Biochemist: The target is a helix-turn-helix transcriptional regulator from Actinomycetes.

Target sequence: MLANIGRAITGVVPSVQDRLARSAAELVATLAADCASRLVADARPATQSLFDRITDSIESTLGDPDLGPQAIADQNGVSLRYLHQLFQRQGTTVGRWIRSRRLDAARRELARPDALRREVSAVAARWGFTSASHFSRAFRETYGISPVQWRTQARAAAHSEQGHGA

Starting binder: PPDPFDLSNPEQLAEFELILLELENTWDLGGPAAVRRAIAALEREGRIGPRSVRQHLEALARTADDADARAFAREYLEEIR

All structures and binding effects here are computed, not measured.

Is binding to the target enhanced by the L21T and D65L variant?

Structural biologist: Yes, greatly, in the prediction, and both mutations are kept. In the binder's first helix, T21 packs on target H84 as leucine did. Loop residue 65 trades a salt bridge with target R96 for packing against T92 and R96. Leucine may suit their nonpolar portions, though either mutation could be responsible.

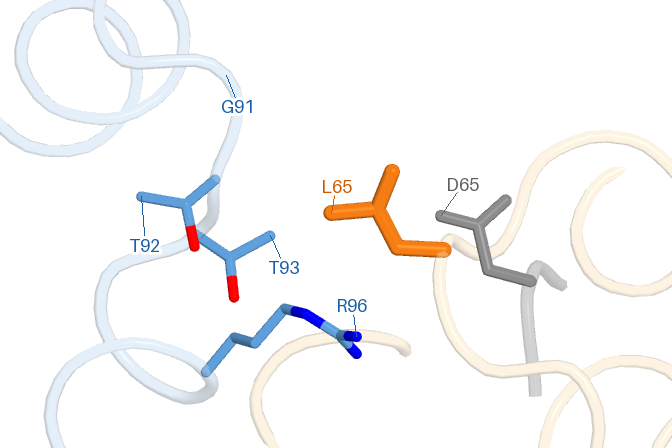
D65L beside target T92 and R96, with the old side chain gray, the new one orange and target residues blue. The close-ups each come from a single predicted structure, whose polar contacts are dashed; the text counts only contacts that most of the models share.

Biochemist: Following E15L and E24A, how does the binder compare with the best design so far?

Structural biologist: It is predicted to bind far worse, with no reliable placement on the target. Both glutamates lie in the first helix, where E15 formed a salt bridge with target R81 and E24 packed on target T93. Losing either could matter.

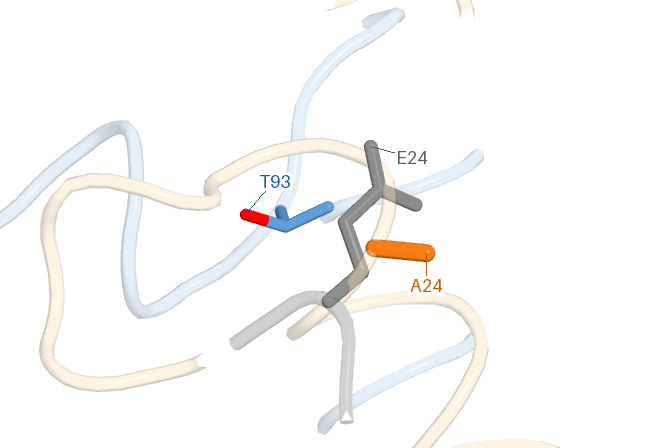
E24A near target T93, overlaid on the earlier pose.

Biochemist: Were the binder to carry L18P and E22Q, how would it fare?

Structural biologist: Likely far worse. Binder L18 packed on target L80 and R81, and E22 grazed target L80 and H84. Neither replacement holds a contact, and the binder shifts. Proline may distort the first helix, but its effect isn't isolated.

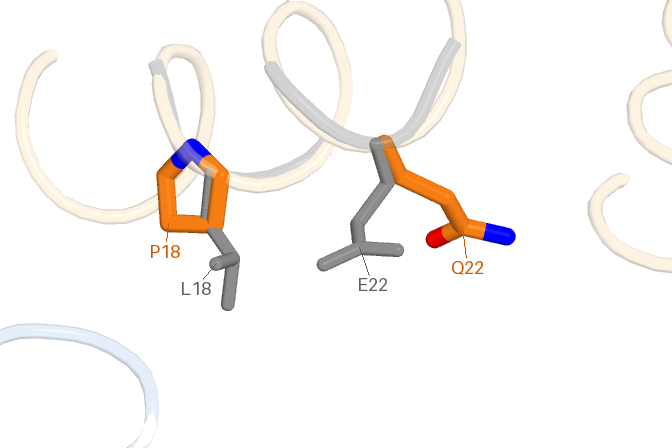
L18P and E22Q, with the old binder overlaid on the new pose.

Biochemist: How would binding shift with L65V and A67L?

Structural biologist: It would probably weaken sharply. Valine keeps target R96 but loses T92, perhaps for lack of reach. Binder position 67, in the fourth helix, has no stable target contact before or after, so any effect there may be indirect.

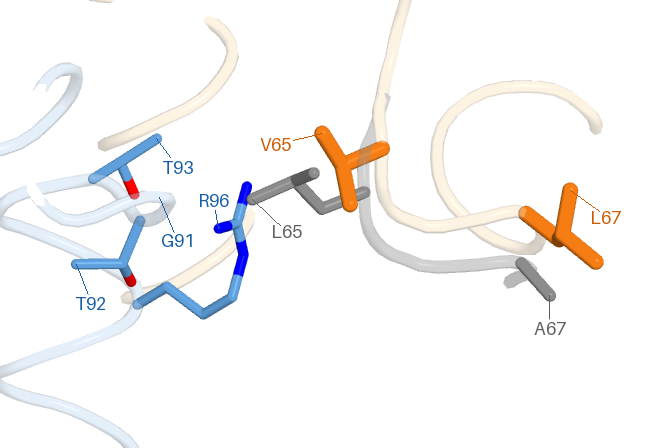
L65V and A67L, with target T92 and R96.

Biochemist: Do P32E and D66Y enhance binding?

Structural biologist: No, predicted binding is diminished. Position 32, in the binder's second helix, loses a faint contact with target R137. Loop residue D66 formed a salt bridge with target R99 while lying near the like-charged E141; tyrosine packs on both instead. Binder N25 and D28 also lose hydrogen bonds to target V94 and T93, respectively, which may contribute.

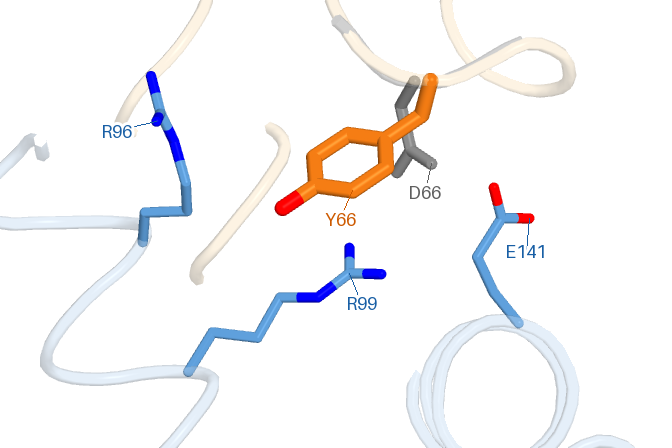
D66Y with target R96, R99 and E141, the old binder overlaid on the new pose.

Biochemist: How does a variant with E22Y and L65F compare?

Structural biologist: It binds far worse in the model. Phenylalanine spreads across target G91, T92, T93 and R96, but Y22 loses the glutamate's light touch on L80 and H84, and binder N25 loses its hydrogen bond to the target V94 backbone. Broader packing at one spot is apparently not enough.

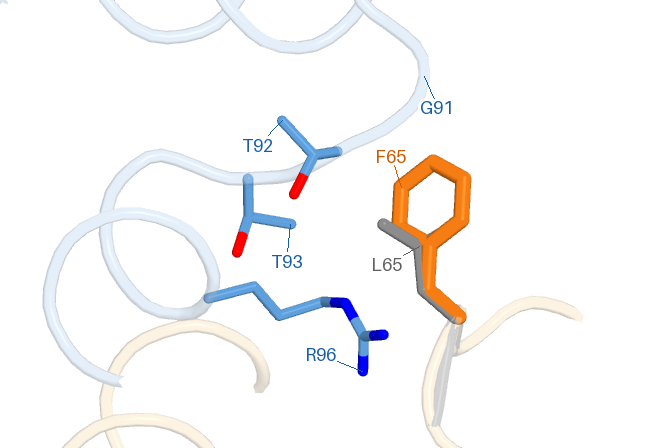
L65F with target G91, T92, T93 and R96, the old binder overlaid on the new pose.

Biochemist: How would the binder fare with G31Q and L65N?

Structural biologist: Likely much worse, as no convincing complex emerges. Binder G31, in a loop, skimmed target H134, and glycine may permit a turn that other residues strain. Asparagine also puts a polar group where leucine packed on target T92 and R96.

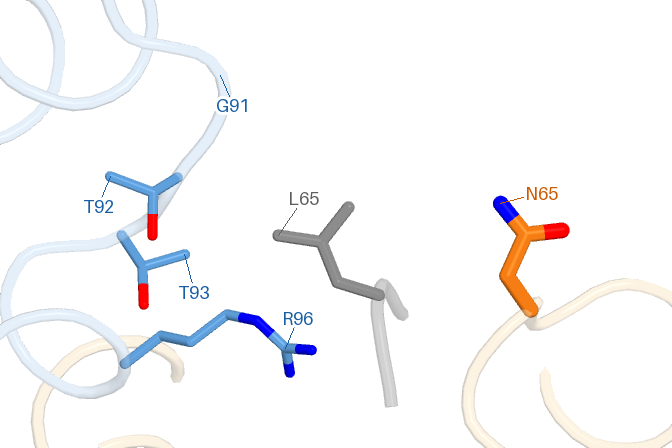
L65N near target T92 and R96, overlaid on the earlier pose.

Biochemist: How would binding change if the binder took on W27Y?

Structural biologist: It would probably strengthen, and this mutation is carried forward. The first-helix tryptophan only brushed target R99, H134 and R137. With tyrosine, the binder's backbone hydrogen-bonds to H134, and binder D68 gains packing and a salt bridge with R137. The smaller ring may let this region settle closer.

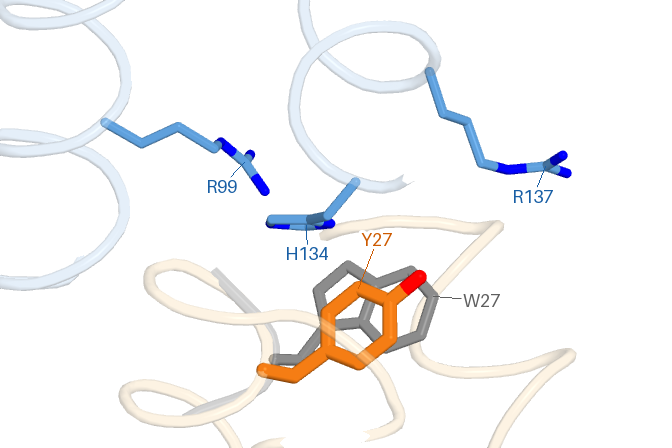
W27Y with target R99, H134 and R137.

Biochemist: Is binding improved by E22A and L29E?

Structural biologist: No, it is predicted to fall steeply, leaving no dependable pose. Binder E22 packed on target L80, and L29, further along that helix, on target G95 and I98. Alanine shortens one side chain, while glutamate brings charge to a nonpolar contact; both could hurt.

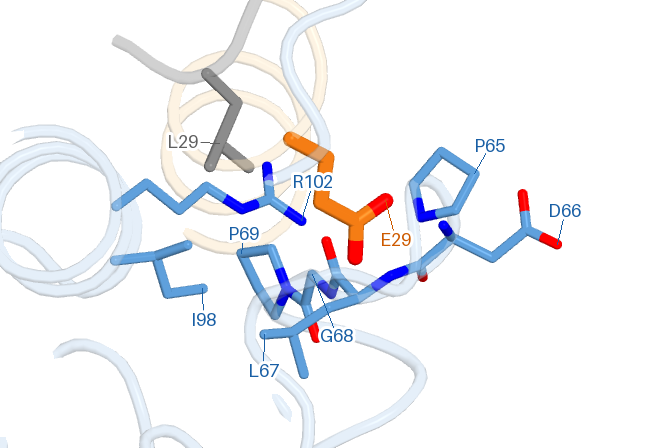
L29E near target P69, I98 and R102, overlaid on the earlier pose.

Biochemist: After E22Q and L65R, where does the binder stand?

Structural biologist: Far below the best design so far in predicted binding. Q22 loses target L80, and binder D68 stops packing on target R137. R65 packs on target T93 and R96 rather than T92 and R96, and its positive charge may be unwelcome beside another arginine.

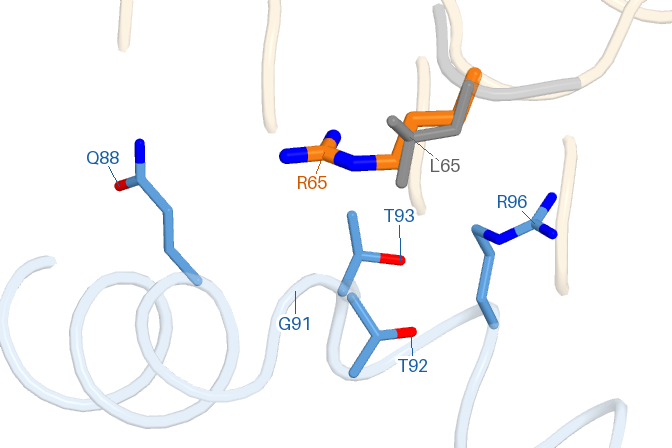
L65R with target T92, T93 and R96.

Biochemist: Were it to carry E15R and D66P, how would it do?

Structural biologist: Likely far worse. Binder E15 lightly touched target R81, and D66 formed salt bridges with target R96 and R99. Neither replacement keeps a contact, and binder D68 loses its salt bridge to target R137. Arginine might repel R81, and proline might reshape the loop.

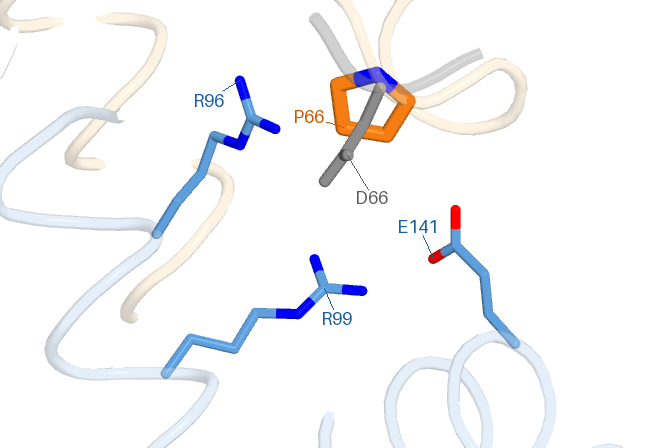
D66P with target R96, R99 and E141.

Biochemist: How would L29F shift binding?

Structural biologist: It would probably weaken greatly, and the binder's position becomes uncertain. Leucine packed on target G95 and I98. Phenylalanine is also hydrophobic, so this lone mutation suggests that shape matters and the site cannot accommodate the ring.

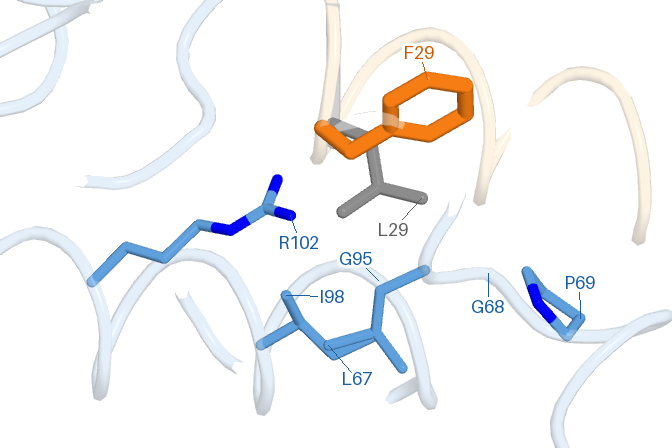
L29F near target P69, G95 and I98, overlaid on the earlier pose.

Biochemist: Does the L18Q and G31Y variant bind more tightly?

Structural biologist: No, modelled binding is greatly diminished, without a trustworthy pose. Glutamine makes the binder's contact with target L80 and R81 more polar, while tyrosine adds bulk to the loop beside target H134. Their effects can't be separated.

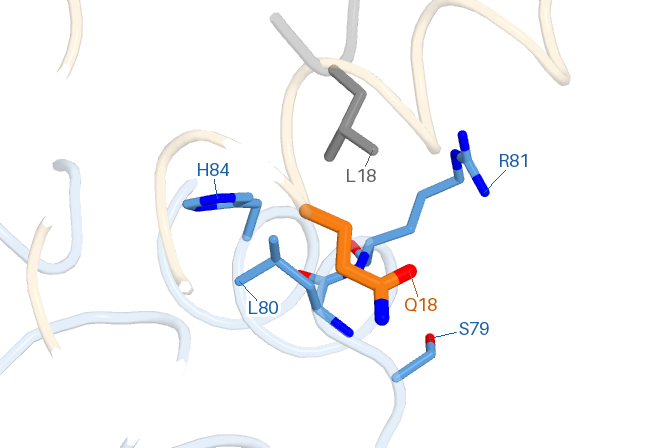
L18Q near target L80, R81 and H84, overlaid on the earlier pose.

Biochemist: Following L18R and G31S, how does it compare?

Structural biologist: It is expected to bind far worse, again with no settled placement. Arginine would bring positive charge to target R81, where leucine packed. Serine is small, but may still disturb the binder's glycine turn near target H134.

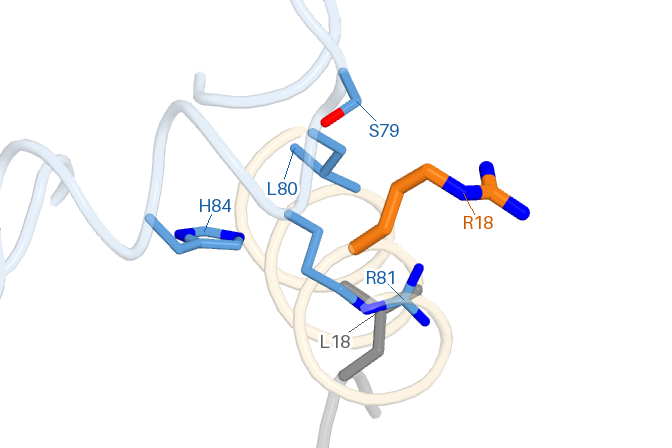
L18R near target L80, R81 and H84, overlaid on the earlier pose.

Biochemist: How would the binder fare with L18F and D66N?

Structural biologist: Likely better, and both are retained. F18 keeps target L80 and R81 and also reaches H84. N66 replaces salt bridges with a hydrogen bond to target R96 and packing on R99, and removes the charge near E141. Elsewhere, binder E22 gains packing on H84, while D68 loses its R137 salt bridge. Wider packing and reduced repulsion are both plausible explanations.

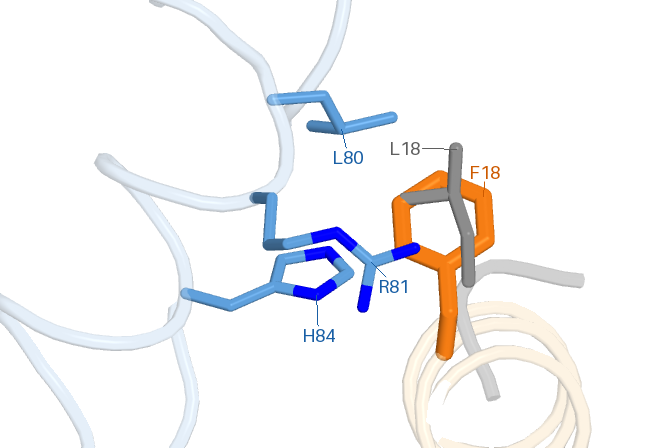
L18F with target L80, R81 and H84.

Biochemist: What would E22A alone do to binding?

Structural biologist: It would probably weaken it drastically; no credible pose remains. Binder E22 now packs on target L80 and H84 and hydrogen-bonds to H84. Alanine lacks the reach and the polar tip, suggesting these contacts help seat the helix.

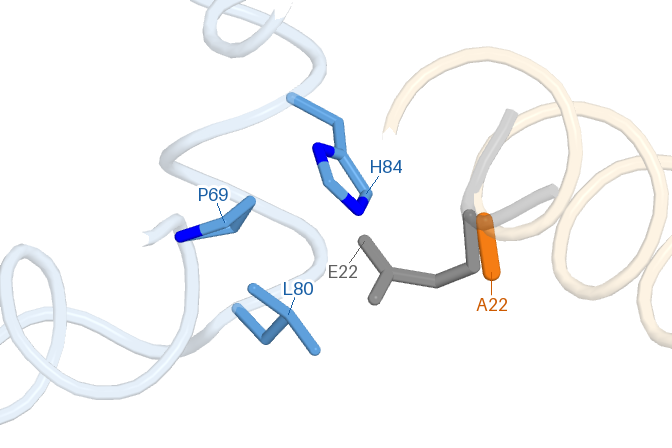
E22A with target P69, L80 and H84.

Biochemist: Which design is best overall?

Structural biologist: The one carrying L18F, L21T, W27Y, D65L and D66N. It is predicted to bind far better than the start, with a confidently modelled interface.

Final binder: PPDPFDLSNPEQLAEFEFILTELENTYDLGGPAAVRRAIAALEREGRIGPRSVRQHLEALARTALNADARAFAREYLEEIR

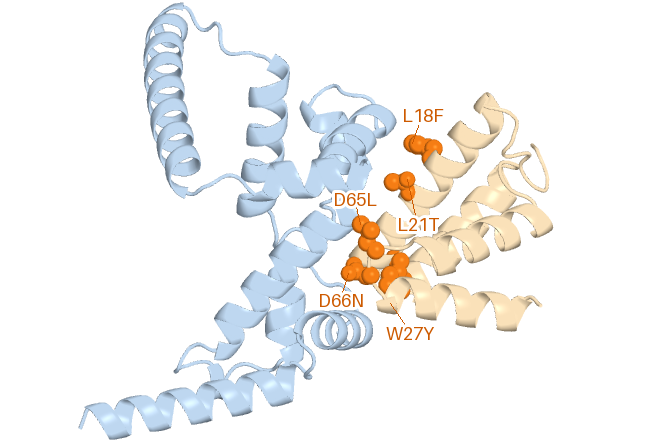
The final complex, with the target pale blue, the binder pale orange and side chains that differ from the start as orange spheres.

Biochemist: What does this target want from a binder?

Structural biologist: The predictions favor a helix laid along target L80, R81 and H84. On the binder, that means an acidic E15 by R81, a hydrophobic F18 across that patch, and T21 and E22 against H84. Further along, binder N25 hydrogen-bonds to target T93 and the G95 backbone, Y27 meets H134, D28 pairs with R99, and L29 fits against G95 and I98.

Beside that helix, they favor the binder's hydrophobic L65 on target T92 and R96, a neutral, polar N66 by R96 and R99, and an acidic D68 paired with R99.

The clearest things to avoid in the binder are shortening E22 to alanine and enlarging L29 to phenylalanine. Paired mutations also argue, less firmly, against replacing E15, G31 or L65, putting polar residues at 18, charge at 29, or proline at 18 or 66.